Q: The target is a polymer-forming cytoskeletal protein from a Leptospiraceae bacterium.

Target sequence: MYESKKFTKLGKSLTISDNQITVDEDLFIDCNVNASRIEANNKTIVIGENATVTGEIHGRVVQIIGKLTGNVNADHLIQIEETAELHGDVAAPLIKLASRCRFYGQINYT

Starting antibody Fv, numbered sequentially along each chain: VH: QVQLQQSGAELMKPGASVKISCKATGYDILLSYMEWVKQRPGHGLEWIGEIDPSTGETNYNEKFKGKATFTADTSSNTAYMQLSSLTSEDSAVYYCARVSKDYRLQPYYWGQGTSVTVSS VL: DIKMTQSPSSMYASLGERVTITCKASQDVDDYLSWFQQKPGKSPKTLIYRITELADGVPSRFSGSGSGQDYSLTISSLEYEDMGIYYCLQSYSTHSTFGSGTKLEIK

A: All structures and binding outcomes here are computed predictions, with no measurements behind them.

Q: In the first trial, would heavy E57P with light D30S and Y92D bind better or worse than the starting design?

A: Far worse, by prediction, with no reliable pose. The swaps remove the side chains that form salt bridges from heavy E57 to target K43 and from light D30 to target K5, plus the light Y92 ring resting on target S4 and K5. Any of these losses could matter.

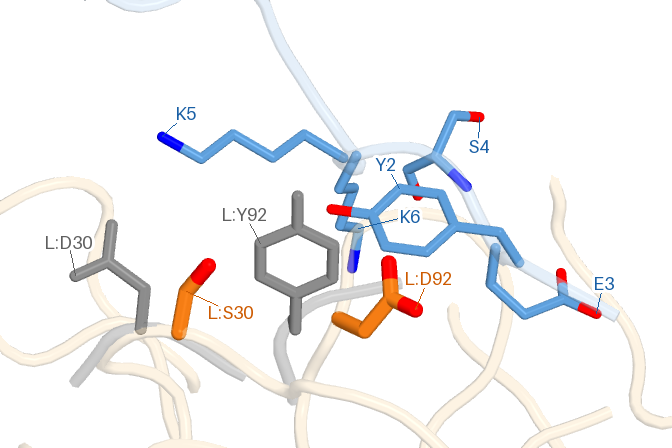
Light Y92D and D30S, overlaid on the earlier pose near target Y2 to K6, with old side chains gray, new ones orange and target residues blue. Only one of the repeated predictions is pictured each time, with dashes for its possible hydrogen bonds; the discussion ignores those that don't recur across predictions.

Q: Do heavy L105N and light T94I raise affinity?

A: Yes, predicted affinity improves. Heavy L105, in CDR-H3, only grazes target F28, whereas asparagine packs against target F7. Light 94 trades a faint touch on target K6 for one on S4. The F7 contact may explain the gain, though neither swap is tested alone. Both enter the running best.

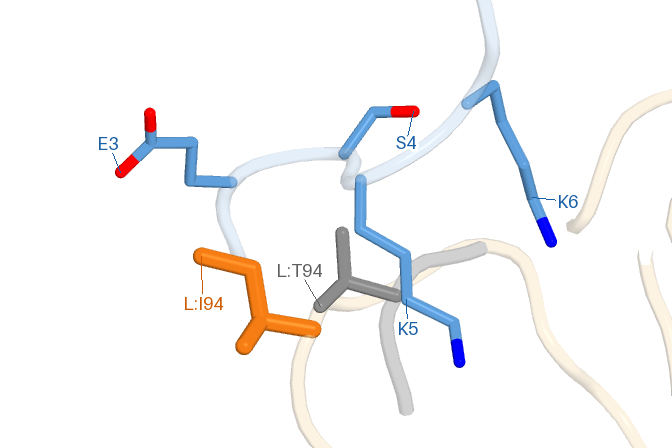
Light T94I beside target E3, S4, K5 and K6.

Q: Do heavy S100T and N105D with light S93G damage the interface?

A: Yes, binding likely suffers badly. Heavy 100 and 105 both lose touch with target F7, and light 93 keeps only its faint contact with target E3. Heavy R104 gains a salt bridge to target D30 and packing on F28, but that does not compensate. A carboxylate may suit the aromatic F7 less than a neutral amide does.

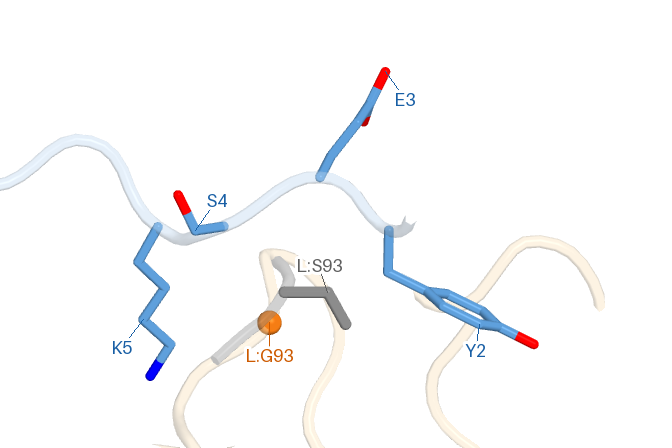
Light S93G beside target Y2, E3, S4 and K5.

Q: How would heavy Y33N with light Y32N and S96Y compare with the running best?

A: It is predicted to bind far worse, and its placement is uncertain. Heavy Y33, in CDR-H1, hydrogen-bonds to target D26, which the shorter asparagine may be unable to reach. Light Y32 only brushes target F7, and light S96 has no lasting contact, although a bulky ring there could crowd its neighbors.

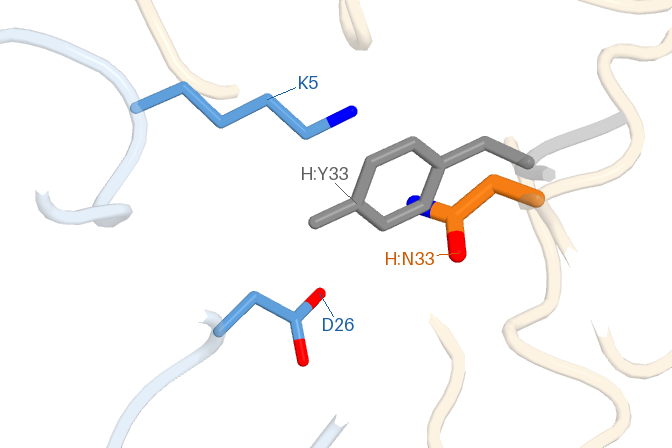
Heavy Y33N with target K5 and D26.

Q: Is light D30M with Y92S a gain in affinity?

A: No, modelled affinity falls sharply, and the pose moves. In the running best, light D30 pairs with target K9 and light Y92 lies against target S4. Neither replacement holds a contact, plausibly because methionine has no charge and serine offers little surface.

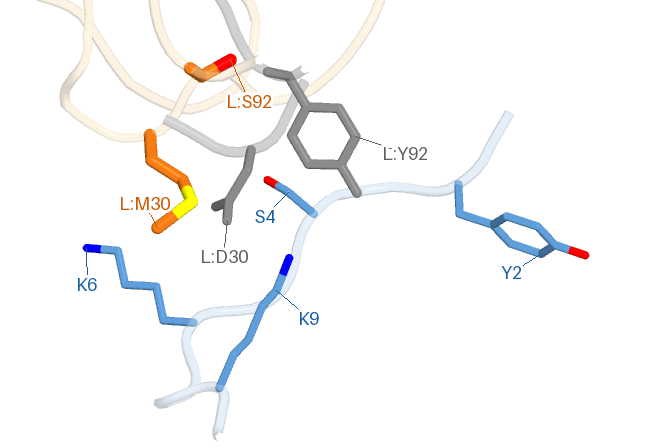
Light Y92S and D30M near target Y2, S4, K6 and K9.

Q: Do heavy S54E and T55D with light S93V harm binding?

A: Yes, severely in the prediction, which finds no convincing pose. Heavy S54, in CDR-H2, makes a backbone hydrogen bond with target R60. Heavy T55 skims target N42 and R60, and light S93 skims target E3 and S4. Acids near an arginine look attractive, but this loop already carries heavy D52 and E57, so more negative charge may strain it.

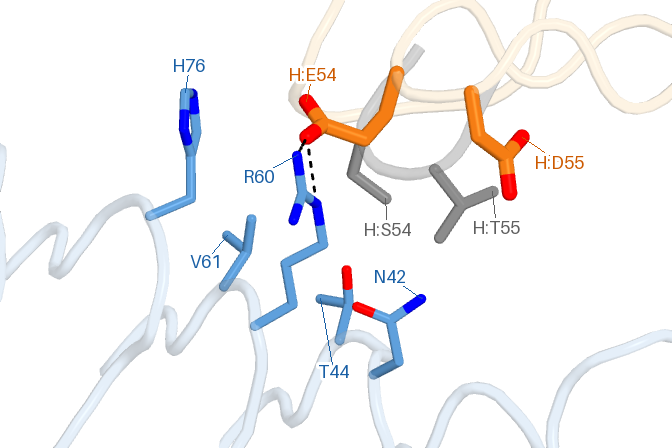
Heavy S54E and T55D near target N42, T44, R60, V61 and H76.

Q: Would heavy D102N and Q106R with light S91L bind better or worse?

A: Better, according to the prediction. Heavy 102 moves from target F28 to I65, and heavy R104 gains a salt bridge to target D30. Heavy 106 makes no stable contact either way, while light 91 shifts its faint touch from target K6 to K5. Removing a charge beside hydrophobic residues may help, but the credit cannot be divided. All three swaps join the running best.

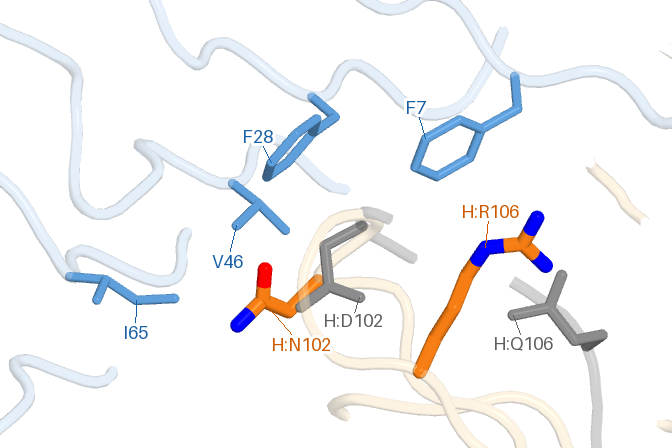
Heavy D102N and Q106R with target F7, F28, V46 and I65.

Q: Do heavy K101L and R104D improve affinity?

A: No, the expected affinity drops steeply, and no pose is trustworthy. Heavy K101 packs against target D26 and T44, forming a salt bridge with the first and a hydrogen bond with the second. Leucine can make neither bond. Aspartate at heavy 104 would also put an acid where arginine pairs with target D30.

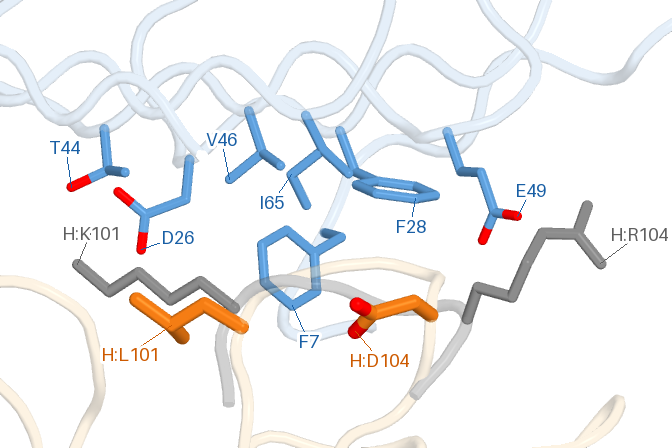
Heavy K101L and R104D near target D26, F28, T44 and E49.

Q: Is the interface weakened by heavy L30H, Y33F and D52S?

A: Yes, binding likely weakens greatly. Histidine at heavy 30 keeps target L77 but loses H76. Phenylalanine at heavy 33 rests on target K6 and lacks the hydroxyl that bonds to D26. Light D30 also loses its bridge to target K9. Removing heavy D52's like-charge encounter with target D26 does not offset this, nor do new contacts from light D1 and I2 to target E3.

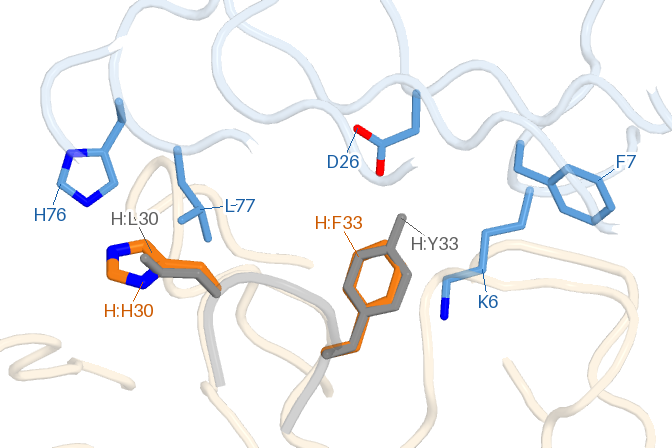
Heavy L30H and Y33F with target K6, F7, D26, H76 and L77.

Q: Where would heavy S54D and R104Y with light H95R stand against the running best?

A: Far below it in predicted binding, without a dependable pose. Tyrosine cannot reproduce heavy R104's salt bridge to target D30, and an acid again replaces heavy S54 beside target R60. Light H95 has no regular target contact, so its part is unclear.

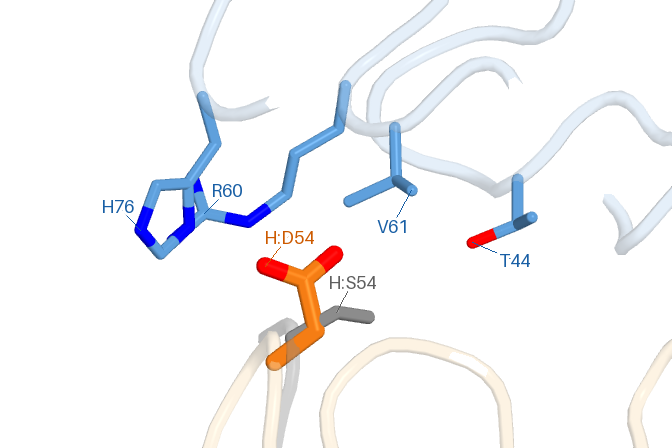
Heavy S54D near target T44, R60, V61 and H76.

Q: Does affinity rise with heavy L31G plus light D31N and S93Y?

A: No, computed affinity is much lower, and the pose is unresolved. Heavy L31 nestles against target Q63, L77 and Q79, and glycine has no side chain to fill that space. That seems the likeliest cause, since light D31 makes no persistent contact and light S93 merely brushes target E3.

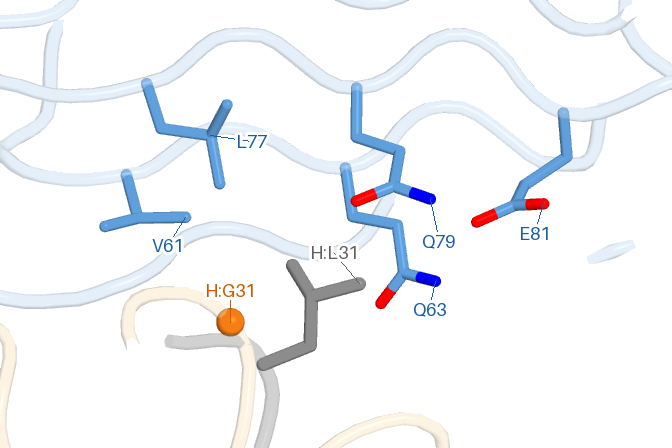
Heavy L31G near target V61, Q63, L77, Q79 and E81.

Q: Do heavy S54W and K101N with light H95L hurt the interface?

A: Yes, binding likely suffers heavily, with no credible pose. Tryptophan may be too large where heavy S54 bonds to target R60, and asparagine lacks the reach and charge that heavy K101 brings to target D26 and T44. Light H95 has no firm target contact to lose.

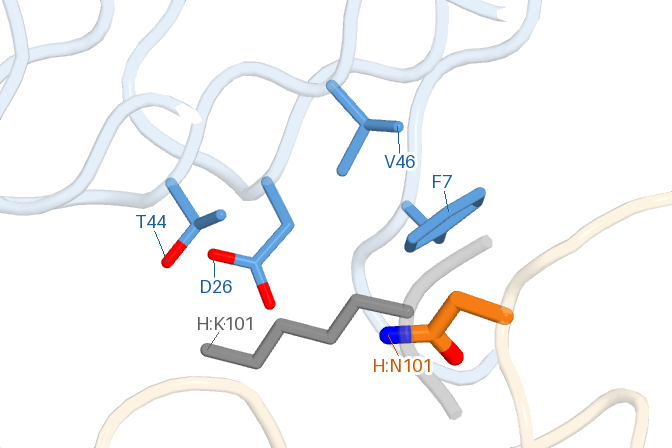
Heavy K101N, overlaid on the earlier pose, with target F7, D26, T44 and V46.

Q: Would heavy K101R and R104D with light H95S bind more or less tightly?

A: Much less tightly, by prediction, and again the pose is uncertain. Arginine preserves the charge heavy K101 presents to target D26, but heavy R104D reverses the one facing target D30. That reversal appears in both this trial and the K101L trial, so neither shows that only lysine will do at heavy 101.

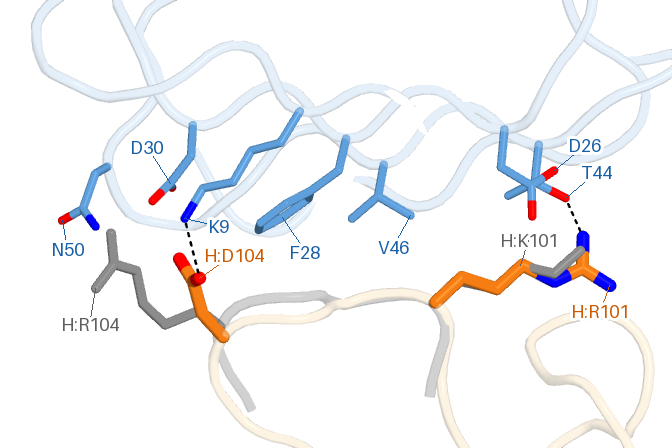
Heavy K101R and R104D near target D26, F28, D30 and T44.

Q: Are heavy Y33I and light S93A affinity-raising swaps?

A: No, they reduce predicted affinity. Isoleucine loses heavy Y33's hydrogen bond to target D26, alanine loses light S93's faint touch on target E3, and the bridge from light D30 to target K9 disappears. Asparagine, phenylalanine and isoleucine at heavy 33 all occur in weaker predictions, suggesting that tyrosine's reach and hydroxyl both matter.

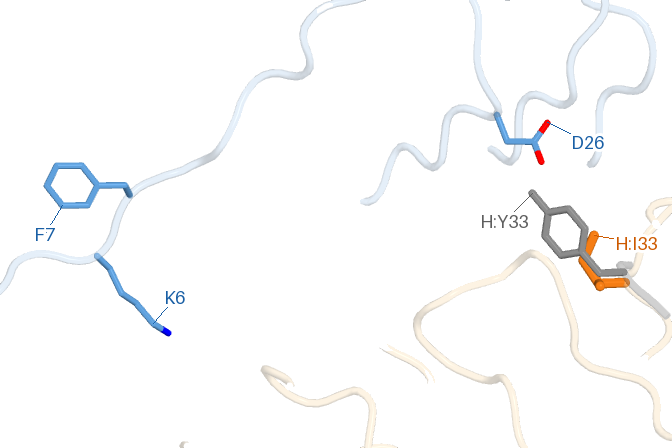
Heavy Y33I with target K6, F7 and D26.

Q: Do heavy D28S and S54N with light Y92F damage binding?

A: Yes, binding likely declines. Heavy N54 keeps the backbone bond to target R60, adds hydrogen bonds to T44 and R60, and packs against R60 and V61. However, heavy 28 loses its salt bridge to target K96, and light D30 its bridge to K9. Light 92 exchanges packing on target S4 and a backbone bond with K5 for packing on Y2. These losses may mask a useful asparagine.

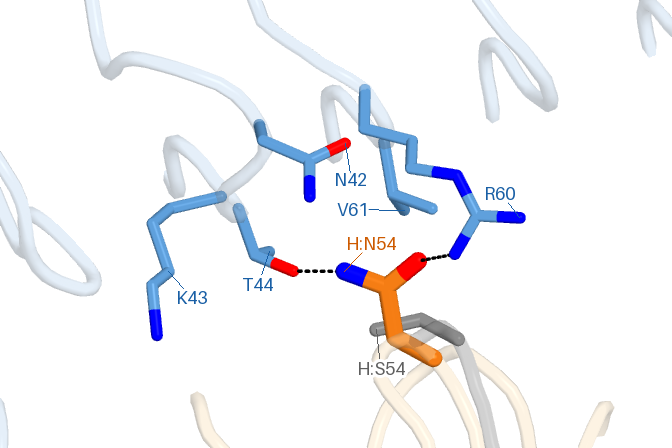
Heavy S54N with target N42, K43, T44, R60 and V61.

Q: Would heavy L30M and E57D with light Y32E bind better or worse than the running best?

A: Better, in the model. Heavy M30 keeps target L77 and trades H76 for V61, a hydrophobic pair that may suit flexible methionine. Heavy D57 preserves the bridge to target K43, while light 32 gives up faint contacts with target F7 and K9. Heavy D28 now also packs on target L77, and light I94 on S4. The gain comes despite heavy K101 losing its bridge to target D26. All three swaps are kept.

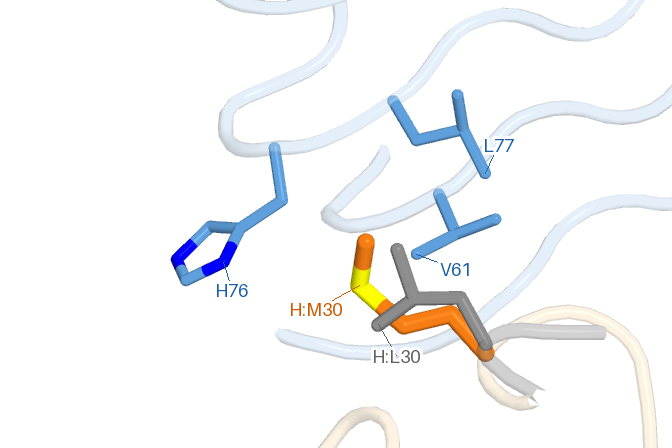
Heavy L30M with target V61, H76 and L77.

Q: Do heavy D28Q and E35P with light I94L increase affinity?

A: No, predicted affinity decreases, and the pose changes. Glutamine at heavy 28 keeps target L77 but lacks the charge to pair with K96. Heavy 35 loses a light touch on target K5, and light 94 its packing on S4. Heavy Y103 leaves target F7 and light Q27 leaves target Y2. Regaining the bridge from heavy K101 to target D26 is not enough.

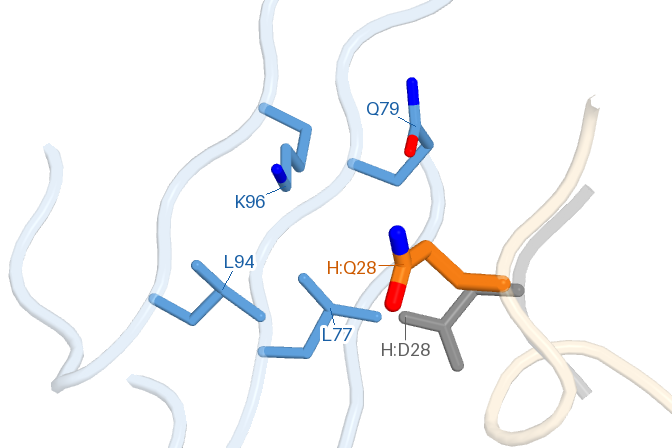
Heavy D28Q with target L77, Q79, L94 and K96.

Q: Which design is best overall?

A: The one carrying heavy L30M, E57D, D102N, L105N and Q106R with light Y32E, S91L and T94I. It is predicted to bind far better than the start, with a confidently modelled interface.

Its sequence is: VH: QVQLQQSGAELMKPGASVKISCKATGYDIMLSYMEWVKQRPGHGLEWIGEIDPSTGDTNYNEKFKGKATFTADTSSNTAYMQLSSLTSEDSAVYYCARVSKNYRNRPYYWGQGTSVTVSS VL: DIKMTQSPSSMYASLGERVTITCKASQDVDDELSWFQQKPGKSPKTLIYRITELADGVPSRFSGSGSGQDYSLTISSLEYEDMGIYYCLQLYSIHSTFGSGTKLEIK

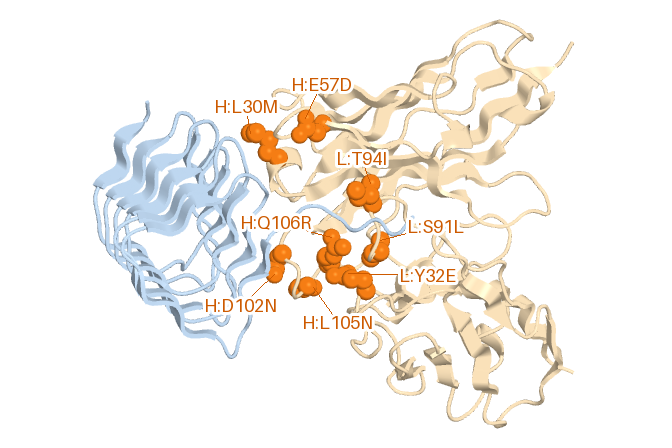
The final complex, with the target pale blue, the binder pale orange and side chains that differ from the start as orange spheres.

Q: What does this target want from a binder?

A: The predictions favor hydrophobic packing flanked by complementary charges. Heavy M30 and L31 cover the patch formed by target V61, Q63, L77 and Q79. Aromatic heavy Y103 lies against target F7 and F28, with neutral heavy N102 on I65. Acids at heavy 28, 50 and 57 meet target K96, K5 and K43, while heavy R104 meets target D30.

They also favor hydrogen bonds from heavy Y33 to target D26, heavy K101 to T44 and the heavy 54 backbone to R60. Light Q27, Y92 and I94 hold the target's N-terminal stretch, with the tyrosine packing on target Y2 and S4 and bonding to the K5 backbone.

The predictions argue against replacing heavy Y33 or light Y92, removing the heavy 31 side chain, neutralizing heavy 28, placing acids at heavy 104 or 105, and putting an acid or a large ring at heavy 54. Because every swap comes with others, these preferences remain inferences.